# Reshaping a nanobody against acylphosphatase

The target is acylphosphatase from Actinomycetes: MQPVRLEVLVSGDVQGVGFRWWTRSQAVALGLQGSARNLADGRVAIVAVGPAEKCQQLLDSLGLSDAPGRVRSVDPTWAEVGADGDVPPGFVTG

The starting nanobody, numbered sequentially along its chain: QVQLVESGGGLVQAGGSLRLSCAASGFTLNNLFVAWFRRAPGKEREFVAAISPDGGSTFYTDSVKGRFTISRDHAKNTVSLQMNSLRPEDTAVYYCATDRKGVNDDYWGQGTRVTVSA

The two are predicted to dock like this:
């Protein structure tokens, strides 16, 4: 199975509440590589790379009430894994 | 000068316990999320546990759930990690860090070394 790249913009009360760390713990449990990063506009940018089913499971978890803070909206974009835009090994917060 | 300082590490046999402490100097932890990370020899750092500013929300990586407890003491400006039922796989240097709005910087000092022998 070819891996996919999932990019998500998360809006809400999601910075400074442990949301990036929670996201990382979910992603690592699913075997995904990627990142969760605070944006200047208050959103969190998530990149996940791995099997499409696992990326979908991560995406679904972002909309559940178990996440810290308050998620107002989740805006996903799906892409192919590109040679010029890939992520470092592991899942990082920053 | 602001600093996070980890302490409480040491050598312990499997099944034993240790309590780590994270103290801040030059600033307060009281309004910040605080996390523990660890780095085993030859591996990248991994998230261990985190606690909300008021202590009401905690998060744990699956491999430590039920064994580790993160807590905070606002009066002492510290965050602690109680590590029970330790396993050799928990051997690592442990670091604390804060989560802050609008930034992605984390503090990574020298950490505190935990060694769990079989």
């Amino acid at each position: 199975m070819q891996p996919v790249r999932l990019e998500v913009l998360v809006s809400g009360d999601v910075q400074g509440v442990g949301f990036r760390w929670w996201t990382r713990s979910q992603a690592v449990a699913l075997g995904l590589q990627g990142s969760a990063r605070n944006l200047a506009d208050g959103r969190v940018a998530i990149v996940a790379v791995g099997p499409a089913e696992k990326c979908q499971q991560l995406l679904d978890s972002l909309g559940l009430s178990d996440a810290p803070g308050r998620v107002r909206s989740v805006d996903p974009t799906w892409a192919e894994v590109g040679a010029d835009g890939d992520v470092p090994p592991g899942f990082v917060t920053g | 000068q602001v600093q996070l300082v980890e302490s409480g590490g040491g050598l312990v046999q499997a099944g034993g316990s240790l309590r780590l402490s994270c103290a801040a100097s030059g600033f307060t932890l009281n309004n910040l999320f605080v996390a523990w990370f660890r780095r085993a020899p030859g591996k990248e750092r991994e998230f261990v546990a985190a606690i909300s500013p008021d202590g009401g929300s905690t998060f744990y990586t699956d491999s430590v759930k039920g064994r580790f407890t993160i807590s905070r003491d606002h009066a002492k400006n510290t965050v602690s990690l109680q590590m029970n039922s330790l396993r050799p796989e928990d051997t690592a240097v442990y670091y604390c860090a804060t989560d802050r709005k609008g930034v992605n910087d984390d503090y990574w000092g020298q950490g505190t070394r935990v060694t769990v022998s079989a």

Every structure and outcome here comes from computation, and none from measurement.

## CDR1 and CDR3 at the target's Gly16–Trp21 stretch

Does a nanobody with tyrosines in place of Phe33 and Ala35 outperform the starting design, our first reference? No, they are predicted to perform alike. In CDR1, Phe33 lies against the target's Gly16, Val17, Gly18 and Trp21, while Ala35 meets Trp21. With the tyrosines the pose shifts: Tyr33 covers Gly16 and Val17, and Tyr35 covers Gly18 and Trp21. The added bulk seems largely to redistribute contact.

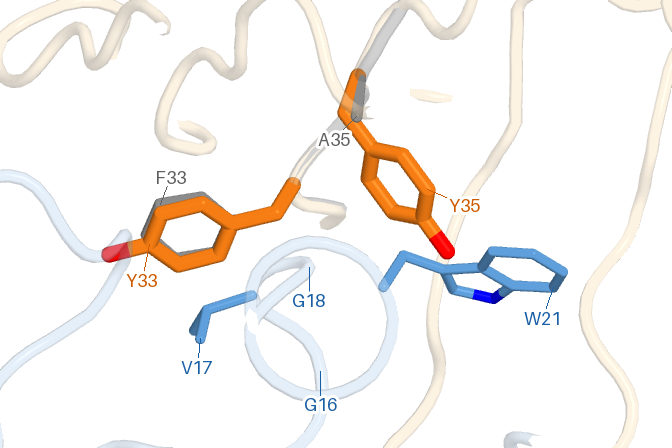
Tyrosines replace Phe33 and Ala35 beside target Gly16, Val17, Gly18 and Trp21, with the old binder laid onto the new pose (old side chains gray, new orange, target blue). In every panel, a dashed line is a polar contact in that particular model; only those that persist from model to model count as bonds in the text.

True or false: tyrosine in place of Asp99, with serine in place of Asn104, leaves binding about equal? False, predicted binding is worse. In the reference's CDR3, Asp99 hydrogen-bonds to the backbone of target Val17 and Gly18 and forms a salt bridge with Arg20. The binder's Asn104 bonds to target Arg20 and the Asn38 backbone. The variant cannot be placed reliably, which suggests this polar network matters, though either change could be responsible.

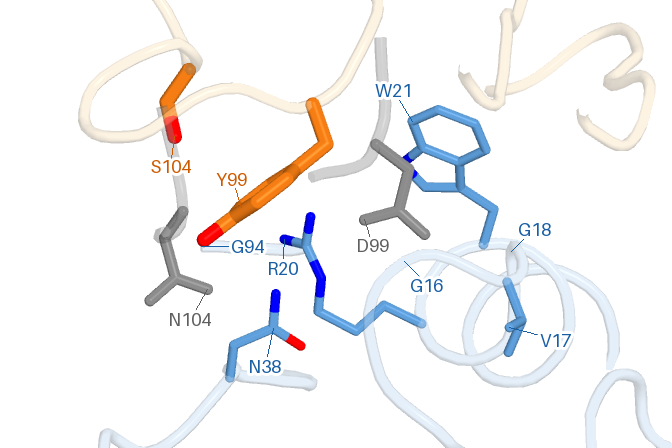
Tyrosine for Asp99 and serine for Asn104, laid onto the earlier pose near target Val17, Gly18, Arg20 and Asn38.

Is binding diminished with serine in place of Phe33 and tyrosine in place of Arg100? No, it holds about steady in the prediction. Ser33 keeps only target Val17 among the ring's partners, so the ring looks dispensable. The binder's position 100 bonds to target Asn38 through its backbone, which tyrosine supplies just as arginine does.

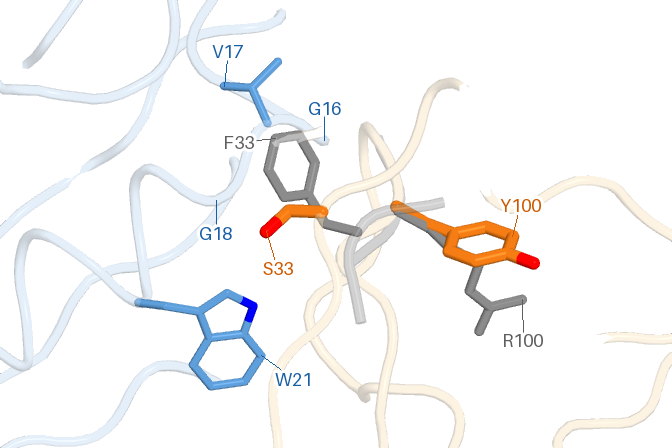
Serine for Phe33 and tyrosine for Arg100, with target Gly16, Val17, Gly18 and Trp21.

Is binding lower or higher with glycine in place of Val34? Neither, it is modelled as essentially the same. This CDR1 valine only grazes target Trp21, and glycine makes no lasting contact, so there is apparently little to lose.

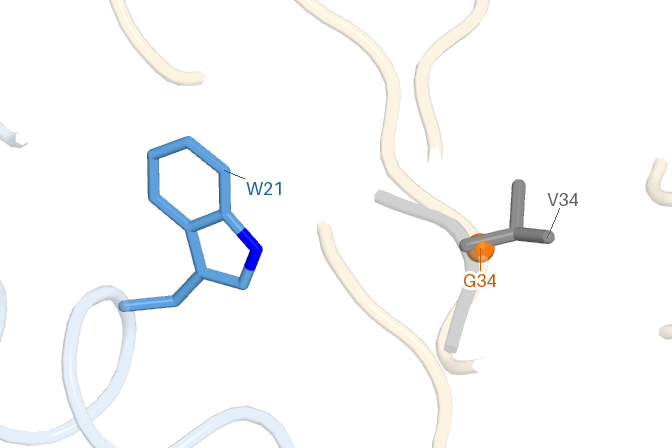
Glycine for Val34, near target Trp21.

Does histidine in place of Phe33 beat the reference? No, the two are expected to bind alike. His33 still rests on target Val17 and hydrogen-bonds to the backbone of Gly16 and Val17, but gives up the remaining packing, including Trp21. The polar gains may simply offset the nonpolar losses.

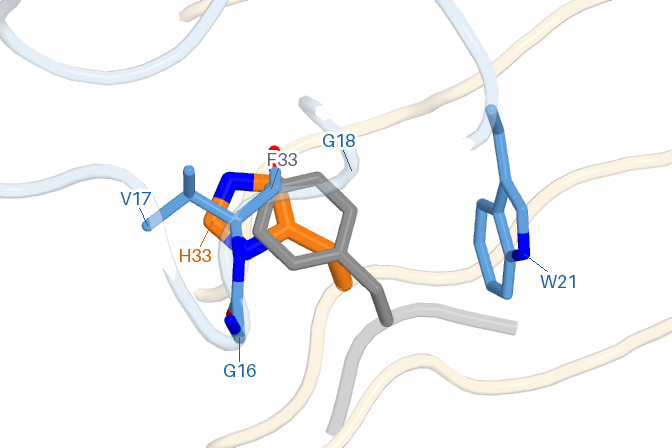
Histidine for Phe33, beside target Gly16, Val17, Gly18 and Trp21.

## CDR2 and the flanks of CDR3

Is it true that arginine in place of Phe59, with tryptophan in place of Asn104, matches the reference? No, computed binding is worse, and no dependable pose emerges. Phe59 in CDR2 normally leans on target Pro68, while Asn104 fits against target Arg37, Asn38 and Gly94. A charge at the nonpolar contact or a large ring at the polar one could be to blame.

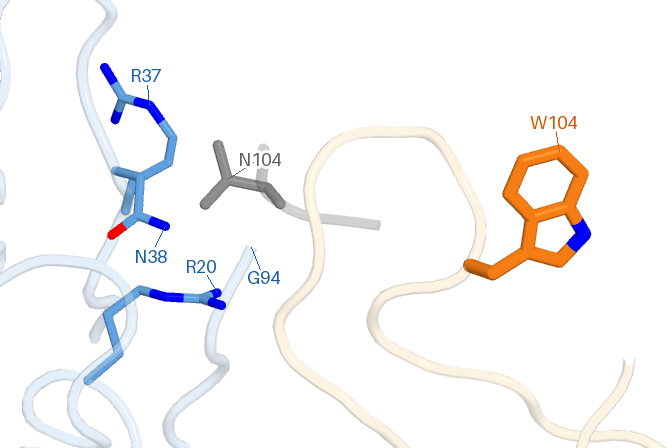
Tryptophan for Asn104, laid onto the earlier pose among target Arg20, Arg37, Asn38 and Gly94.

Does tryptophan in place of Thr98 weaken binding? No, predicted binding is undiminished. This CDR3 threonine hardly reaches target Trp21, and the much larger tryptophan finds no steady partner, probably because it points away from the target.

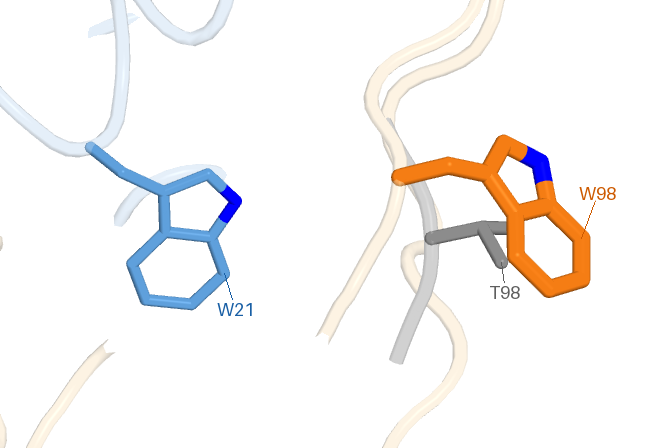
Tryptophan for Thr98, with target Trp21.

## Around the target's Gln15–Gly18 loop

Does binding fall or rise with aspartate in place of Phe33? It is predicted to fall. Where phenylalanine covers the target loop and Trp21, aspartate leaves the pose uncertain. Burying a carboxylate is costly, perhaps especially at a loop already held by the binder's acidic Asp99.

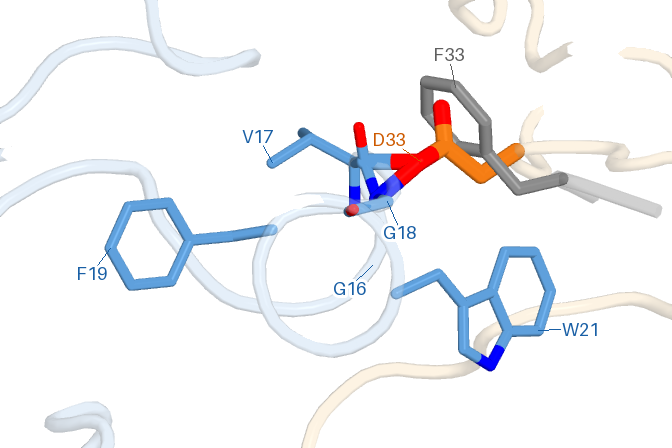
Aspartate for Phe33, near target Gly16 through Phe19 and Trp21.

Does alanine in place of Phe33 outperform the reference, still the starting design? Yes, it is predicted to bind better and becomes the new reference. Ala33 retains only target Val17, but the binder's Pro53 now meets Val17 too, and its framework Phe47 reaches target Ser25. A small nonpolar group may let the surfaces settle together. Serine brings no such gain, but it is more polar and comes with a second change.

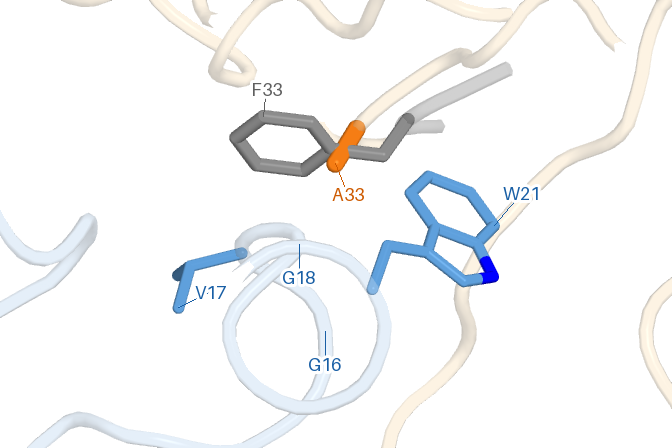
Alanine for Phe33, beside target Gly16, Val17, Gly18 and Trp21.

True or false: methionine in place of Thr98, with tyrosine in place of Lys101, binds about as well as the Ala33 reference? True, by the prediction, so neither is kept. Met98 stays at the fringe of target Trp21. Tyr101 lies against target Gln15 as lysine does and adds a hydrogen bond to its backbone, without evident benefit.

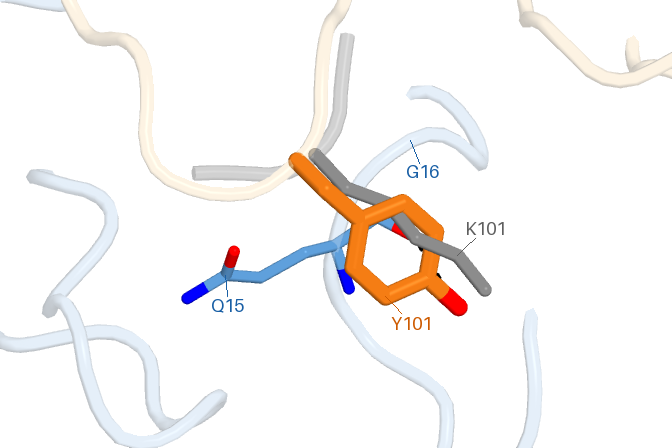
Tyrosine for Lys101, next to target Gln15 and Gly16.

Is binding diminished with lysine in place of Ala33 and methionine in place of Pro53? Yes, the predicted loss is large. Both original residues are compact and rest on target Val17, and with the longer side chains no convincing pose is found. This design alone cannot separate their effects.

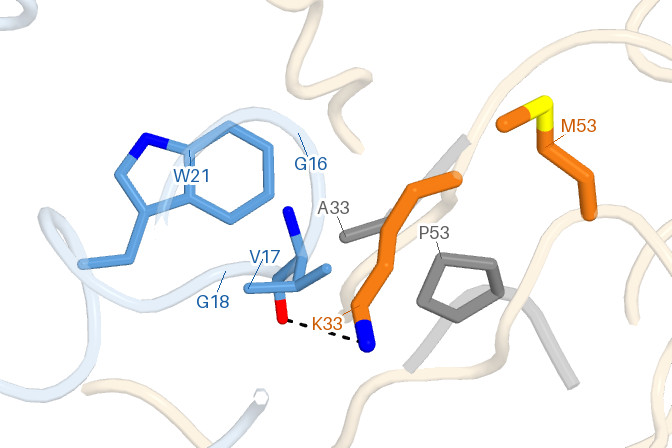
Lysine for Ala33 and methionine for Pro53, with target Gly16, Val17, Gly18 and Trp21.

Is binding lower or higher with only lysine in place of Ala33? Far lower in the model, again without a reliable pose, so replacing alanine's contact with target Val17 this way is enough to do the damage. Since neutral rings are tolerated here and aspartate is not, charge is a likelier cause than size alone.

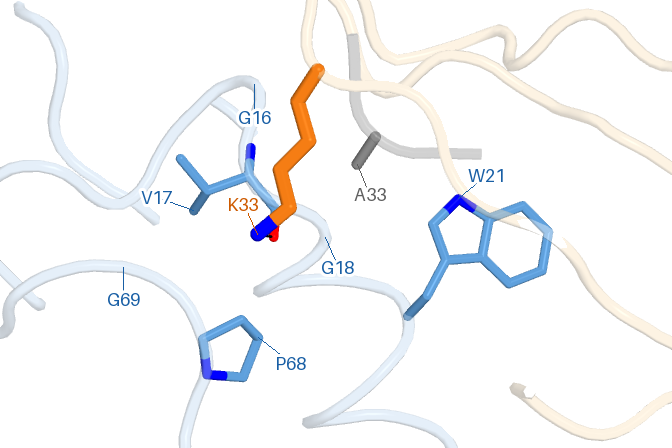
Lysine for Ala33, among target Gly16 through Gly18, Trp21, Pro68 and Gly69.

## The binder loops around target Arg20 and Trp21

Does histidine in place of Arg100, with tyrosine in place of Asp106, outperform the reference? Yes, predicted binding is far better, and both changes carry forward. Asp106 in CDR3 forms a salt bridge with target Arg20 and both touches and hydrogen-bonds to Trp21. Tyr106 gives up the salt bridge but spreads across target Arg20, Trp21, Thr93 and Gly94, hydrogen-bonding to Trp21 and Thr93. His100 simply keeps the backbone bond to target Asn38. The contacts point toward the tyrosine, although it is not tested alone.

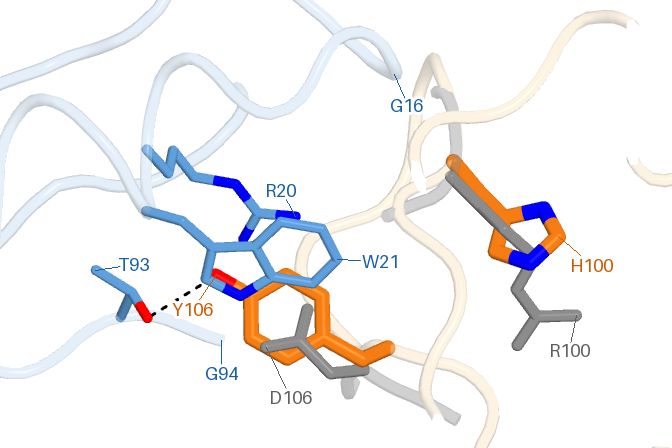
Tyrosine for Asp106 and histidine for Arg100, with target Gly16, Arg20, Trp21, Thr93 and Gly94.

Is it true that threonine in place of Asn31, with glycine in place of Val34, equals this new reference? No, it is expected to bind worse and is set aside. Before and after, these CDR1 positions merely brush target Gly16 and Trp21 respectively, so their own contacts do not explain the drop. The effect may be indirect: in CDR3, Asn104 loses its hydrogen bonding to target Arg20, and the backbone bond to target Asn38 moves from Val103 to Gly102.

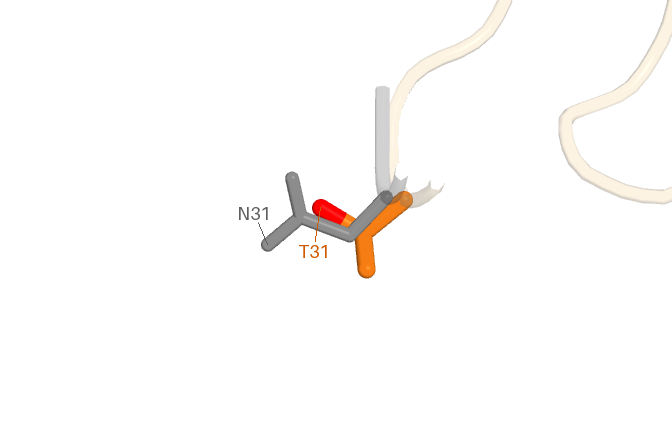
Threonine for Asn31, with no target residue close enough to draw.

Does binding suffer with glycine in place of Val34 and arginine in place of His100? No, it is predicted to improve, and this design becomes the reference. The restored Arg100 keeps the bond to target Asn38 and adds a backbone-to-backbone bond with Gly16. The binder's Asp99 and Lys101 also gain contact with Gly16, and its Ala97 meets target Trp21. Gly34, like valine, scarcely touches Trp21. As glycine here appears in neutral, worse and better designs, any contribution probably depends on its surroundings.

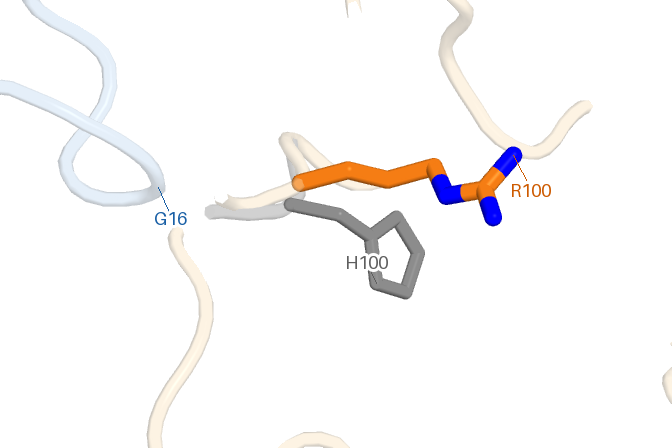
Arginine for His100, beside target Gly16.

Is binding lower or higher with glutamines in place of Asn104 and Tyr106? Much lower by the prediction, so the reference stands. Gln104 holds none of asparagine's contacts with target Arg20, Arg37 and Asn38, and Gln106 only skims Trp21. Glutamine may be too long for the first site and lack the flat surface for the second, but their shares of the loss are unknown.

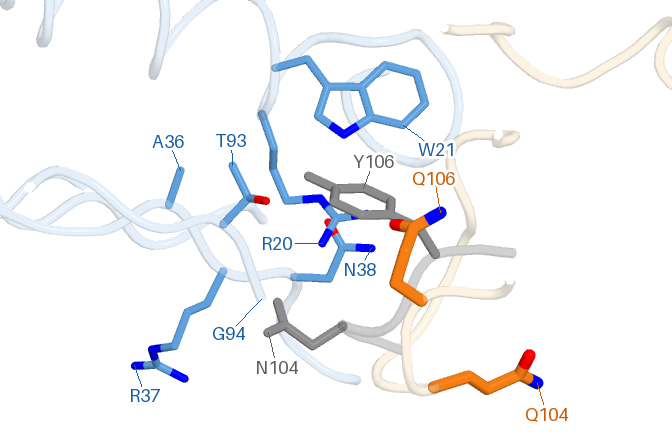
Glutamines for Asn104 and Tyr106, with target Arg20, Trp21, Arg37, Asn38, Thr93 and Gly94.

## The whole interface

The best design carries Ala33, Gly34 and Tyr106, and is predicted to bind far better than the start, with a confidently modelled interface.

Its sequence is: QVQLVESGGGLVQAGGSLRLSCAASGFTLNNLAGAWFRRAPGKEREFVAAISPDGGSTFYTDSVKGRFTISRDHAKNTVSLQMNSLRPEDTAVYYCATDRKGVNDYYWGQGTRVTVSA

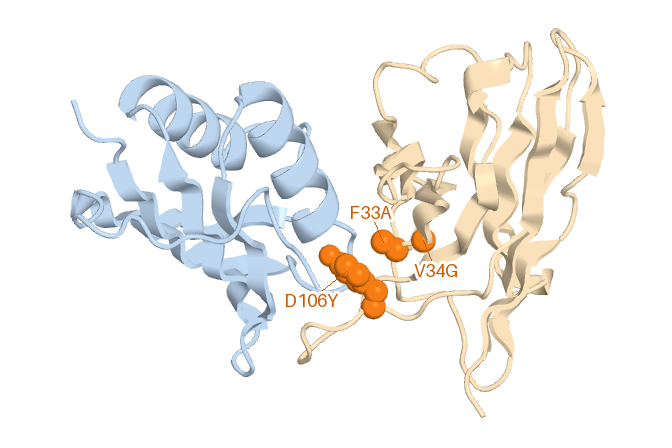
The final complex, with the target pale blue, the binder pale orange and the side chains that differ from the start as orange spheres.

The predictions favor a binder whose CDR3 grips the target's Gln15–Gly18 loop, the helix bearing Arg20 and Trp21, and the strand at Asn38. That means short polar side chains at binder positions 99 and 104: aspartate for the target's loop backbone and Arg20, and asparagine for its Asn38 backbone. At 106, the best designs have tyrosine, whose ring and hydroxyl can link the target's helix to Thr93 and Gly94. Binder positions 100, 102 and 103 work through their backbones, while Ala35, Phe37, Phe59 and Ala97 give target Trp21 nonpolar company.

At binder position 33, the predictions favor a small nonpolar residue against target Val17 and disfavor either charge. Extra bulk at 98 offers no apparent gain, and every design that replaces Asp99 or Asn104 fares worse, though always with another change alongside.